The target is a putative NAD(P)H nitroreductase, or possibly one domain of it: MDAQQLLLNRHSQPRLTEPGPNPDQLQLILQAALRAPDHAMLKPYEFVVAQEEGLNRLGEIFFESAQASGDSGESLARARLLPTRAPMVITVIAKVTEHPKVPPIEQHLTAGCALLQMQQMALALGLGGVWRSGNFARDNVVRDAFGLQQQDEIVGFLYLGTPVKATQPTTAKAITPYWRLL

The starting design is a 74-residue minibinder: QPTIEFFQDDDILGGRIIFPDGSPLEFFRILSDADRSNPEAIRRRARRLARVLRRVAESSPLGLDDDDDDDDDQ

Structure prediction before any mutation:
């Protein structure tokens, strides 16, 4: 895929099926994450790769979170099954290092750039992905399950797989309302 | 019974839970240059990772219907 087309056509692809990334594709996806800009080279991230039974285990973590939040019925059942909507889910965690020149926000942004790089690599490989976050990314039950410390953050859950519909070029977006000359 | 494996490869300190069907749940922590040169820091991070893996491996799954679509907003 042409590099400009890759960058201009990035979009969320929520409907994903088998196959997920194979081992060689996963290696490329993770290598792309390491290209994120990283002030002081702190490596402020951890990646948790779930597939197959690991998806069910992630679903149990979401279920516990939803239950602790007072959810019931269909909301609980939905929470348990969310990770199984794709053949692979990568949890991207910002692991913050106390540093005199690199505040936590810069480290969180580096982890977010790593996630975006993974989504772009997946698209380049003919896969699809969607970056999800929401309440589970901020919830203490989920944070505790992954051993997050106070300034760490779950940046998101990257769902990866084969898109149910073929990837289509996106329409160019107008930029006028979002910038001006100084 | 799930099994737990640890590994280190260059700047990756990782672990995996291997479920009875052979599938993995994998954790990849990337060591900074400072950490990589500090064996005590590596051991401390490995111990924390081991606690996380044991806790996650002990969770019990329940099977339910998955016919709902989810919000994919970012």
């Amino acid at each position: 895929m042409d590099a400009q087309q890759l960058l201009l056509n990035r979009h969320s692809q929520p409907r994903l099926t088998e196959p997920g990334p194979n081992p060689d594709q996963l290696q490329l996806i993770l290598q792309a994450a390491l290209r994120a800009p990283d002030h002081a080279m702190l490596k402020p991230y951890e990646f948790v790769v779930a597939q197959e039974e690991g998806l069910n285990r992630l679903g149990e973590i979401f279920f516990e979170s939803a239950q602790a939040s007072g959810d019931s019925g269909e909301s609980l059942a939905r929470a348990r099954l969310l990770p199984t909507r794709a053949p692979m889910v990568i949890t991207v965690i910002a692991k913050v290092t106390e540093h005199p020149k690199v505040p936590p926000i810069e480290q969180h942004l580096t982890a977010g750039c790593a996630l975006l790089q993974m989504q772009q690599m997946a698209l380049a490989l003919g896969l699809g992905g969607v970056w999800r976050s929401g309440n589970f990314a901020r919830d203490n039950v989920v944070r505790d399950a992954f051993g997050l410390q106070q300034q760490d953050e779950i940046v998101g859950f990257l769902y990866l797989g084969t898109p149910v519909k073929a990837t289509q070029p996106t329409t160019a977006k107008a930029i006028t309302p979002y910038w001006r000359l100084l | 019974q799930p099994t737990i494996e640890f590994f280190q490869d260059d700047d990756i300190l990782g672990g995996r839970i291997i479920f009875p069907d052979g599938s993995p749940l994998e954790f990849f922590r990337i060591l900074s240059d400072a950490d990589r040169s500090n064996p005590e820091a590596i051991r401390r991070r490995a111990r924390r990772l081991a606690r996380v893996l044991r806790r996650v491996a002990e969770s019990s799954p329940l099977g339910l219907d998955d016919d709902d679509d989810d919000d994919d907003d970012q």

The binder's third strand pairs with the target strand carrying Phe47 and Val49, while its second helix lies near target Arg57 and Phe146. Charged target residues, including Glu46, Glu52 and Lys95, border this partly hydrophobic site. All structures and binding outcomes here are computed, not measured.

Each variant mutates the running best, initially the starting design, and is compared with it.

## Position 23

Q: Does serine 23 to aspartate improve binding?

A: No, predicted binding is worse. Binder Ser23, in the third strand, touches target Glu52 and hydrogen-bonds to the Glu53 backbone. The variant has no reliable pose, but a negative charge beside these glutamates plausibly causes repulsion.

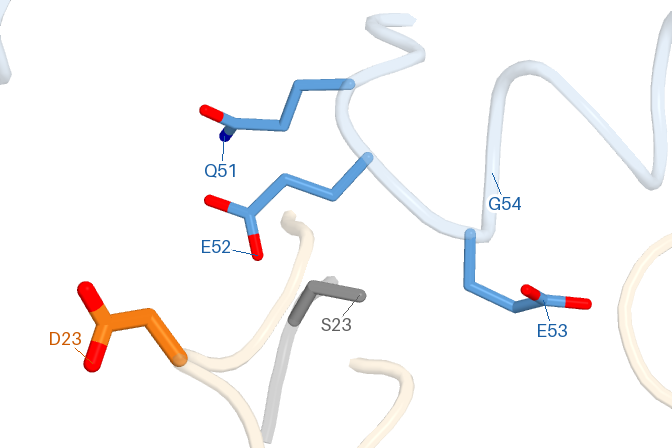
Serine 23 to aspartate, overlaid on the earlier pose near target Glu52 and Glu53, with the old side chain gray, the new one orange and target residues blue. The close-ups each come from a single predicted structure, whose polar contacts are dashed; the discussion ignores those that don't recur across predictions.

## Positions 48 and 58

Q: Is the variant with arginine 48 to lysine and glutamate 58 to isoleucine a stronger binder?

A: No, it is predicted to be much weaker. These second-helix residues only graze target Gln149 and Arg57, respectively. Such light contacts don't explain the drop, and the variant's placement is uncertain.

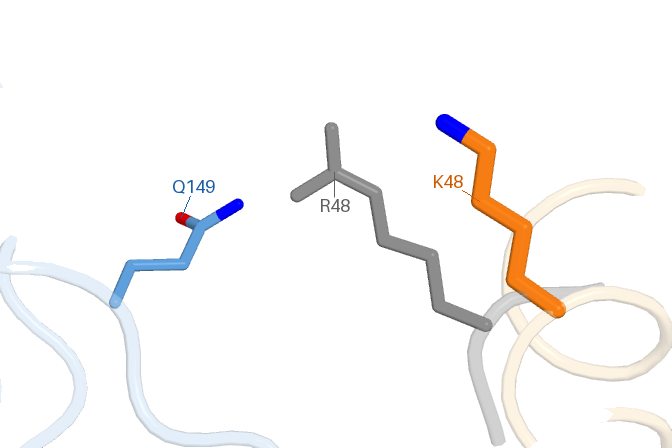
Arginine 48 to lysine, overlaid on the earlier pose near target Gln149.

## Positions 65, 72 and 74

Q: What's the verdict on aspartate 65 to arginine, aspartate 72 to alanine and glutamine 74 to phenylalanine?

A: Unfavourable, with weaker predicted binding. The original tail residues merely brush the target, at Leu81, Arg10, Ser12 and Trp131. The mutations make the tail less acidic, but no dependable pose shows whether that matters.

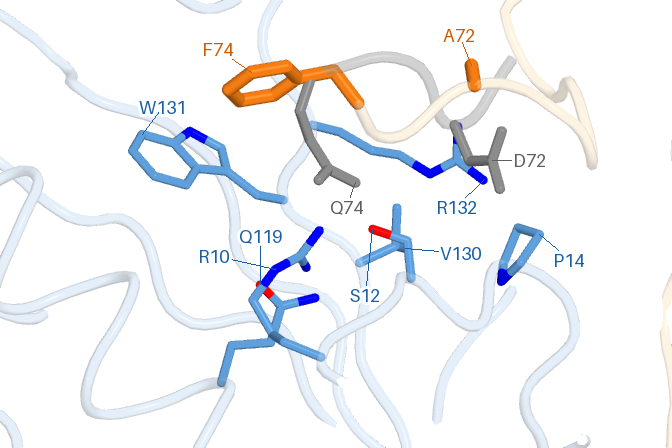
Glutamine 74 to phenylalanine and aspartate 72 to alanine, with target Arg10, Ser12 and Trp131.

## Positions 26, 52 and 60

Q: Would ordering glutamate 26 to glutamine, valine 52 to threonine and serine 60 to glutamate give me a better binder?

A: No, a much worse one is expected. Binder Glu26 pairs with target Val49 through its backbone, Val52 rests against target Phe146, and Ser60 skims target Glu60. A hydroxyl in a greasy contact or an acid beside an acid could each hurt, though the variant docks too uncertainly to tell.

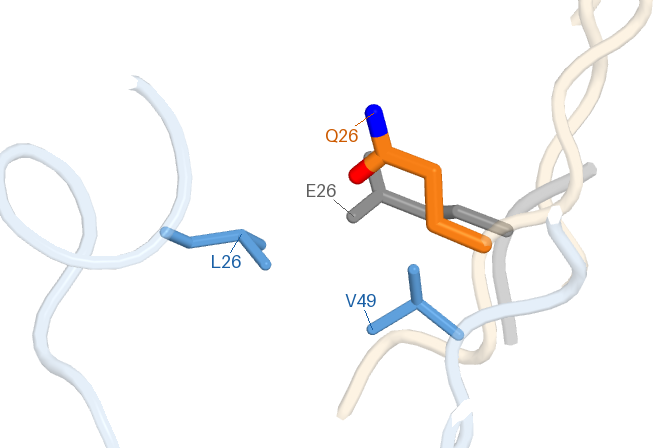
Glutamate 26 to glutamine, overlaid on the earlier pose near target Leu26 and Val49.

## Positions 29, 30 and 32

Q: Are arginine 29 to phenylalanine, isoleucine 30 to proline and serine 32 to threonine harmful or helpful?

A: Harmful together, the prediction suggests. Binder Arg29 forms a salt bridge with target Glu46, Ile30 sits against target Leu34, Lys43 and Tyr45, and Ser32 touches target Leu42. No convincing pose emerges. Phenylalanine cannot keep the salt bridge, which makes it a suspect, but no mutation is isolated.

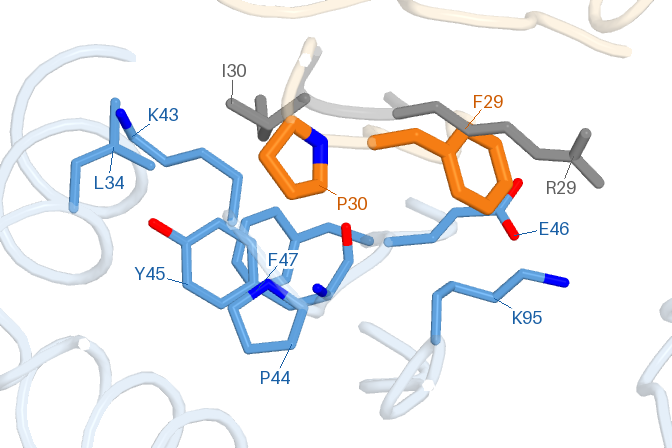
Isoleucine 30 to proline and arginine 29 to phenylalanine, overlaid on the earlier pose near target Leu34, Tyr45 and Glu46.

## Position 32

Q: Does serine 32 to proline improve binding?

A: No, computed binding worsens. Proline may constrain the binder loop that meets target Leu42, although there is no trustworthy pose to confirm it.

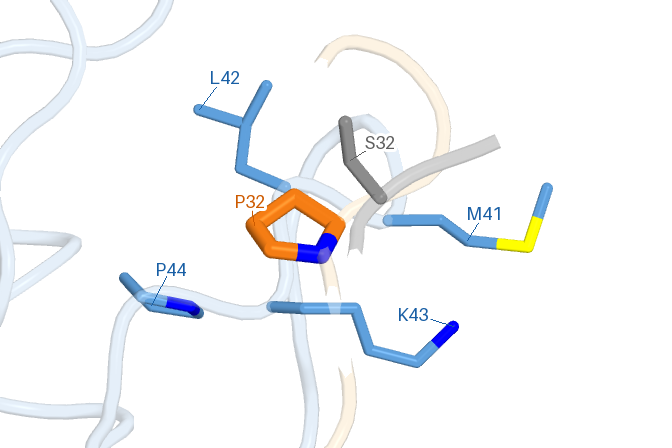
Serine 32 to proline, overlaid on the earlier pose near target Leu42 and Lys43.

## Positions 21, 25 and 69

Q: Is the variant with aspartate 21 to glutamate, leucine 25 to phenylalanine and aspartate 69 to proline a stronger binder?

A: No, it is modelled as far weaker. Binder Leu25 nestles among target Val48, Ala50, Gly54 and Arg57, where a ring may be too bulky. Proline also removes the charge behind the tail's salt bridge to target Arg85, while position 21 stays acidic near target Glu52. With the pose unresolved, the cause remains open.

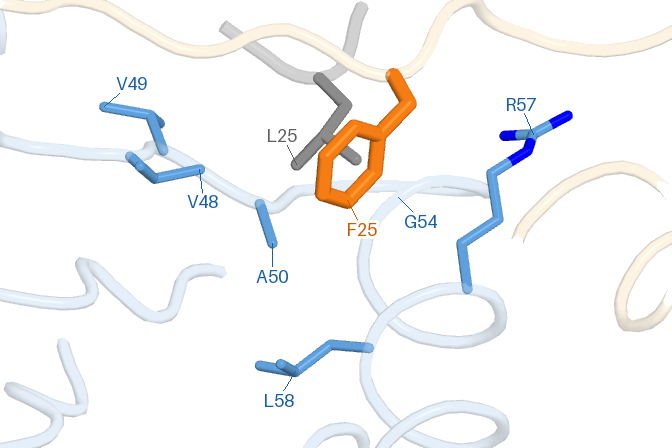
Leucine 25 to phenylalanine, with target Val48, Ala50, Gly54 and Arg57.

## Position 60

Q: What's the verdict on serine 60 to glutamine?

A: Unfavourable, with weaker binding expected. This binder loop serine hardly reaches target Glu60, and the variant finds no firm pose. The contacts offer no explanation.

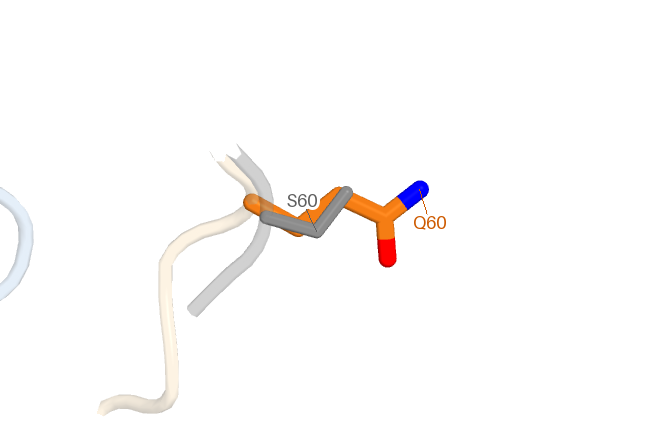
Serine 60 to glutamine, with no target residue close enough to draw.

## Positions 33 and 66

Q: Would ordering aspartate 33 to serine and aspartate 66 to glutamate give me a better binder?

A: No, the prediction is a far worse binder. Asp33, in the binder's first helix, glances off target Met41, and Asp66 in the tail has no lasting partner. Neither accounts for the decline or the variant's uncertain placement.

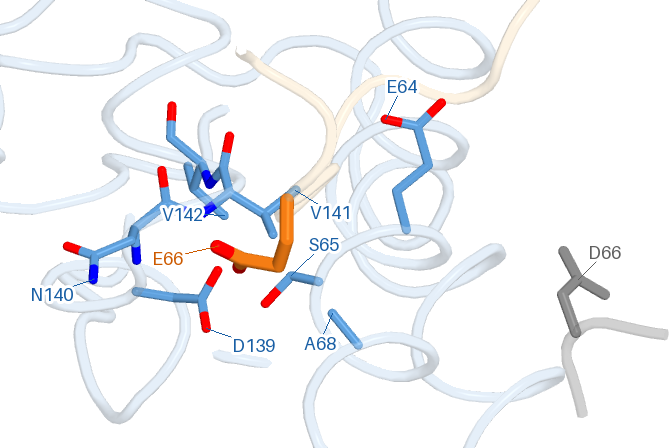
Aspartate 66 to glutamate, overlaid on the earlier pose near target Glu64, Asp139 and Asn140.

## Position 56

Q: Is valine 56 to phenylalanine harmful or helpful?

A: Very helpful, by prediction, and it becomes the running best. Binder Val56, in the second helix, offers only a backbone hydrogen bond to target Arg57. Phenylalanine keeps that bond and reaches target Ile61, Ala145 and Phe146, apparently filling a hydrophobic patch that valine leaves unused.

The pose also shifts. Binder Arg55 trades a hydrogen bond to the target's Asp144 backbone for a salt bridge with Glu64. Binder Leu25 and Phe28 lose contact with target Arg57 and Leu30, respectively.

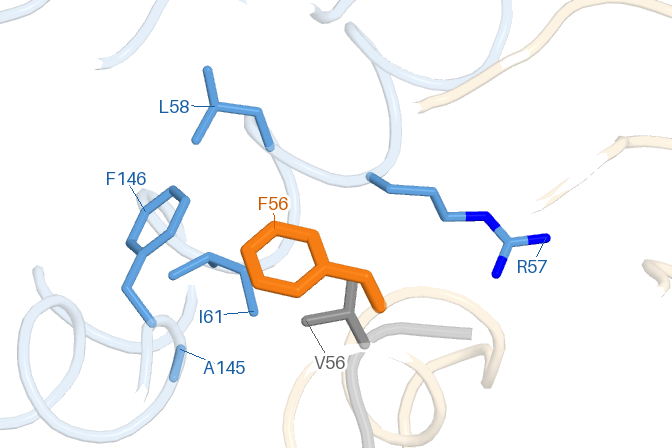
Valine 56 to phenylalanine, with target Arg57, Ile61, Ala145 and Phe146.

## Positions 3, 27 and 32

Q: Do threonine 3 to isoleucine, phenylalanine 27 to isoleucine and serine 32 to threonine improve binding?

A: No, modelled binding is worse. Binder position 3 has no steady partner either way, and Thr32 adds target Lys43 to its Leu42 contact. Binder position 27 keeps target Val48 but swaps Phe146 for Glu46. Losing the aromatic ring may be the cost, though this combination cannot establish it.

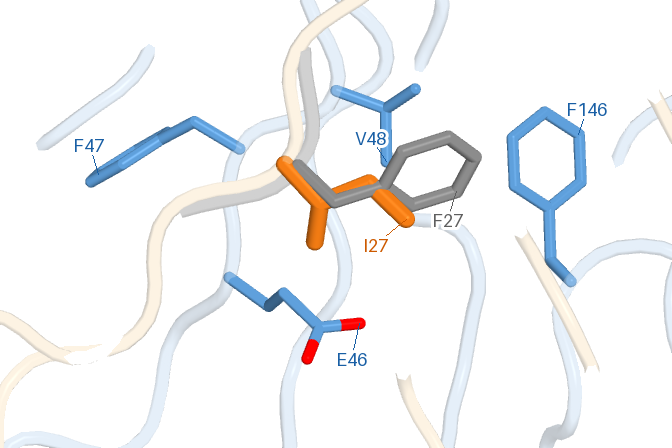
Phenylalanine 27 to isoleucine, with target Glu46, Val48 and Phe146.

## Position 66

Q: Is the aspartate 66 to valine variant a stronger binder?

A: No, it is predicted to bind about as well, and is not kept. The tail's Asp66 now grazes target Arg80, while valine has no stable contact. Little seems to depend on that encounter.

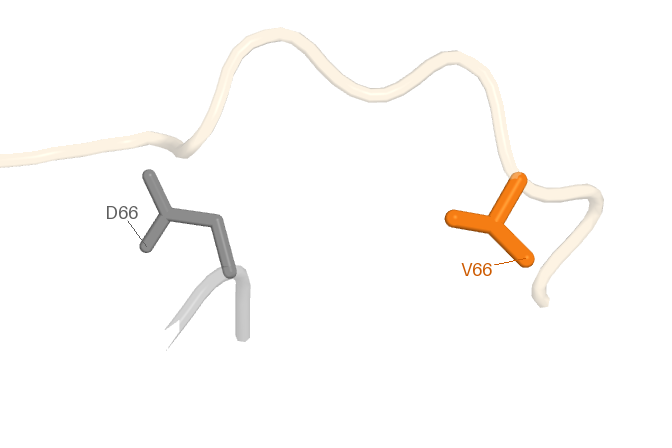
Aspartate 66 to valine, with the old binder overlaid on the new pose and no target residue close enough to draw.

## Position 58

Q: What's the verdict on glutamate 58 to glycine?

A: Neutral. Computed binding is essentially unchanged, so glutamate stays. Its backbone hydrogen bond to target Arg57 fades to a light touch with glycine, suggesting that this bond contributes little.

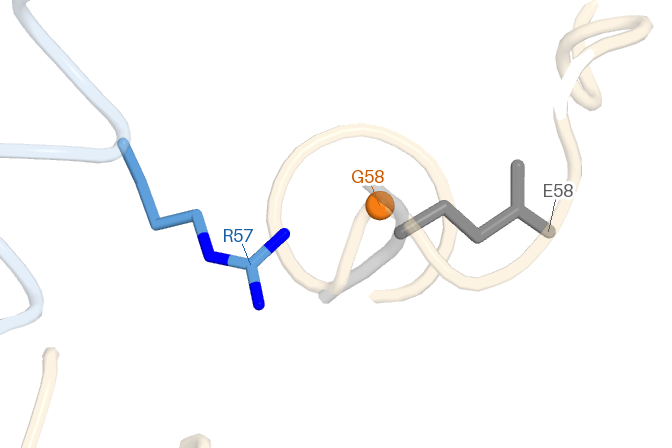
Glutamate 58 to glycine, with target Arg57.

## Positions 26 and 30

Q: Would ordering glutamate 26 to threonine and isoleucine 30 to proline give me a better binder?

A: Yes, a better binder is expected, and both mutations join the running best. Binder Thr26 preserves the backbone pairing with target Val49, and threonine generally suits strands. Binder Pro30 keeps target Leu34 and Tyr45 while exchanging Lys43 for Phe47, a more hydrophobic setting for its ring.

Either mutation could drive the gain. The same proline appears in an earlier losing combination, so its company or background seems to matter.

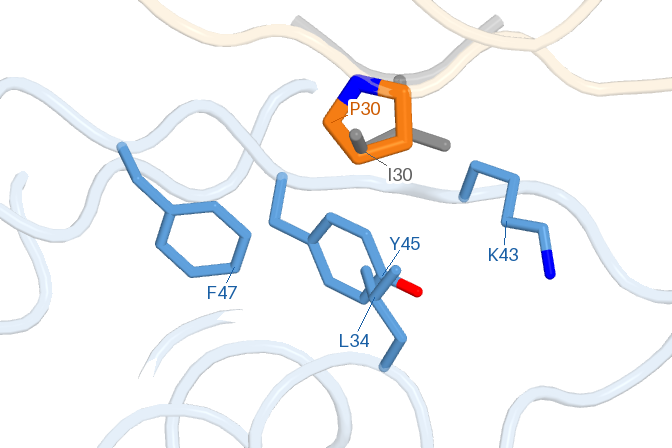
Isoleucine 30 to proline, with target Leu34, Lys43, Tyr45 and Phe47.

## Positions 32, 55 and 56

Q: Are serine 32 to alanine, arginine 55 to glutamate and phenylalanine 56 to arginine harmful or helpful?

A: Very harmful in the model, which gives no credible pose. Binder Glu55 would put an acid where arginine pairs with target Glu64. Binder Arg56 would bring charge to the hydrophobic patch, beside target Arg57. Both are plausible causes, and alanine's effect near target Leu42 and Lys43 cannot be separated from theirs.

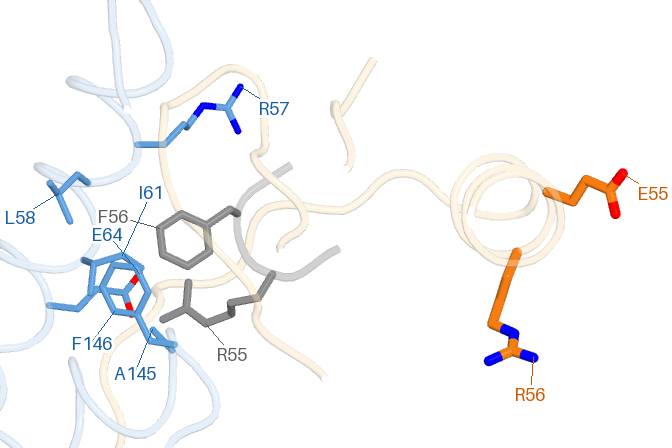
Phenylalanine 56 to arginine and arginine 55 to glutamate, overlaid on the earlier pose near target Ile61, Glu64 and Phe146.

## Positions 32, 49 and 62

Q: Do serine 32 to threonine, leucine 49 to isoleucine and leucine 62 to lysine improve binding?

A: Yes, predicted binding improves, and all three enter the running best. Binder Thr32 touches target Leu42 and Lys43, as serine does, while neither Ile49 nor Lys62 holds a steady contact.

The gain may be indirect. Binder Arg29 moves away from the like-charged target Lys95 and hydrogen-bonds to the Lys43 backbone. Binder Leu25 and Phe27 pick up target Val48 and Glu46, respectively. No single mutation earns the credit, and Thr32 also appears in losing variants.

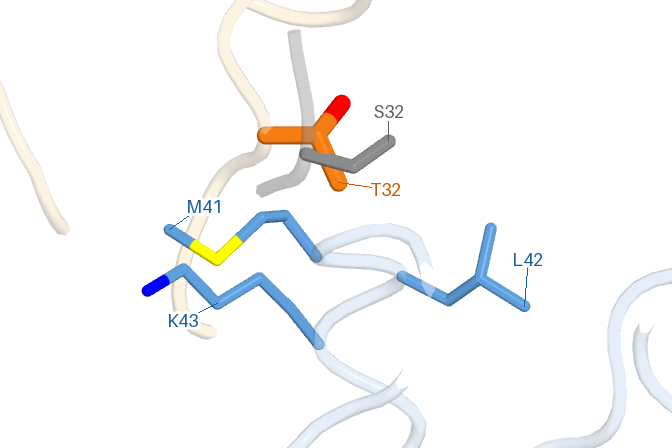
Serine 32 to threonine, with target Met41, Leu42 and Lys43.

## Position 27

Q: Is the phenylalanine 27 to isoleucine variant a stronger binder?

A: No, it is computed to be weaker, this time with the mutation isolated. Both side chains meet target Glu46 and Val48, so the broader ring may simply cover them better. Elsewhere, binder Asp21 approaches the like-charged target Glu53, and binder Arg48 loses its hydrogen bond to the target's Gly147 backbone.

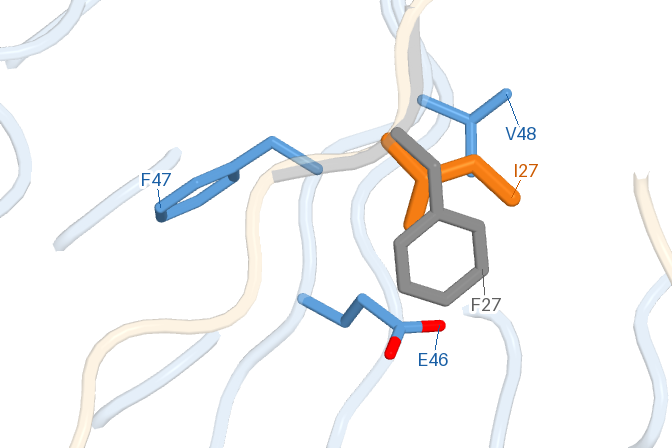
Phenylalanine 27 to isoleucine, with target Glu46, Phe47 and Val48.

## What this target wants

The best design overall carries Thr26, Pro30, Thr32, Ile49, Phe56 and Lys62: QPTIEFFQDDDILGGRIIFPDGSPLTFFRPLTDADRSNPEAIRRRARRIARVLRRFAESSPKGLDDDDDDDDDQ

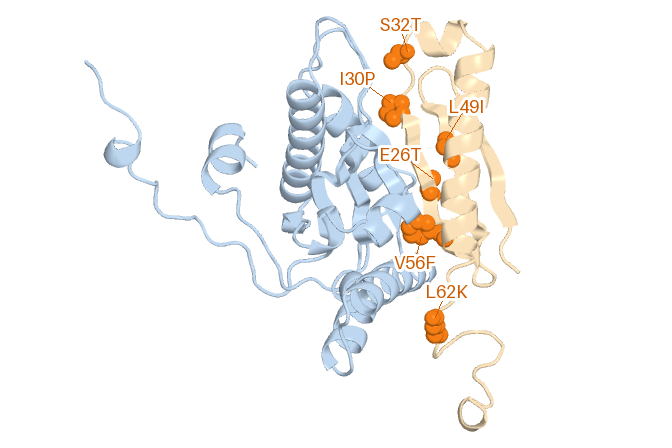
The final complex, with the target pale blue, the binder pale orange and side chains that differ from the start as orange spheres.

This design has a confidently modelled interface and is predicted to bind far better than the start. The predictions favour a binder strand whose positions 26 and 28 pair with the backbone of target Val49 and Phe47. Hydrophobic Leu25, Phe27, Phe28 and Pro30 cover the surface around that pairing, with phenylalanine preferred to isoleucine at 27. Threonine at 26 and 32 and proline at 30 have support only in combination.

On the binder's helix, the clearest preference is for phenylalanine at 56, against target Ile61 and Phe146, with hydrophobic Val52 also meeting Phe146. Positive charge suits the edges, where binder Arg48 and Arg55 pair with target Glu46 and Glu64.

The predictions discourage aspartate at binder position 23, proline at 32 and glutamine at 60. More tentatively, from combined mutations, they argue against extra bulk at 25, polarity at 52, losing arginine at 29 or 55, and charge at 56.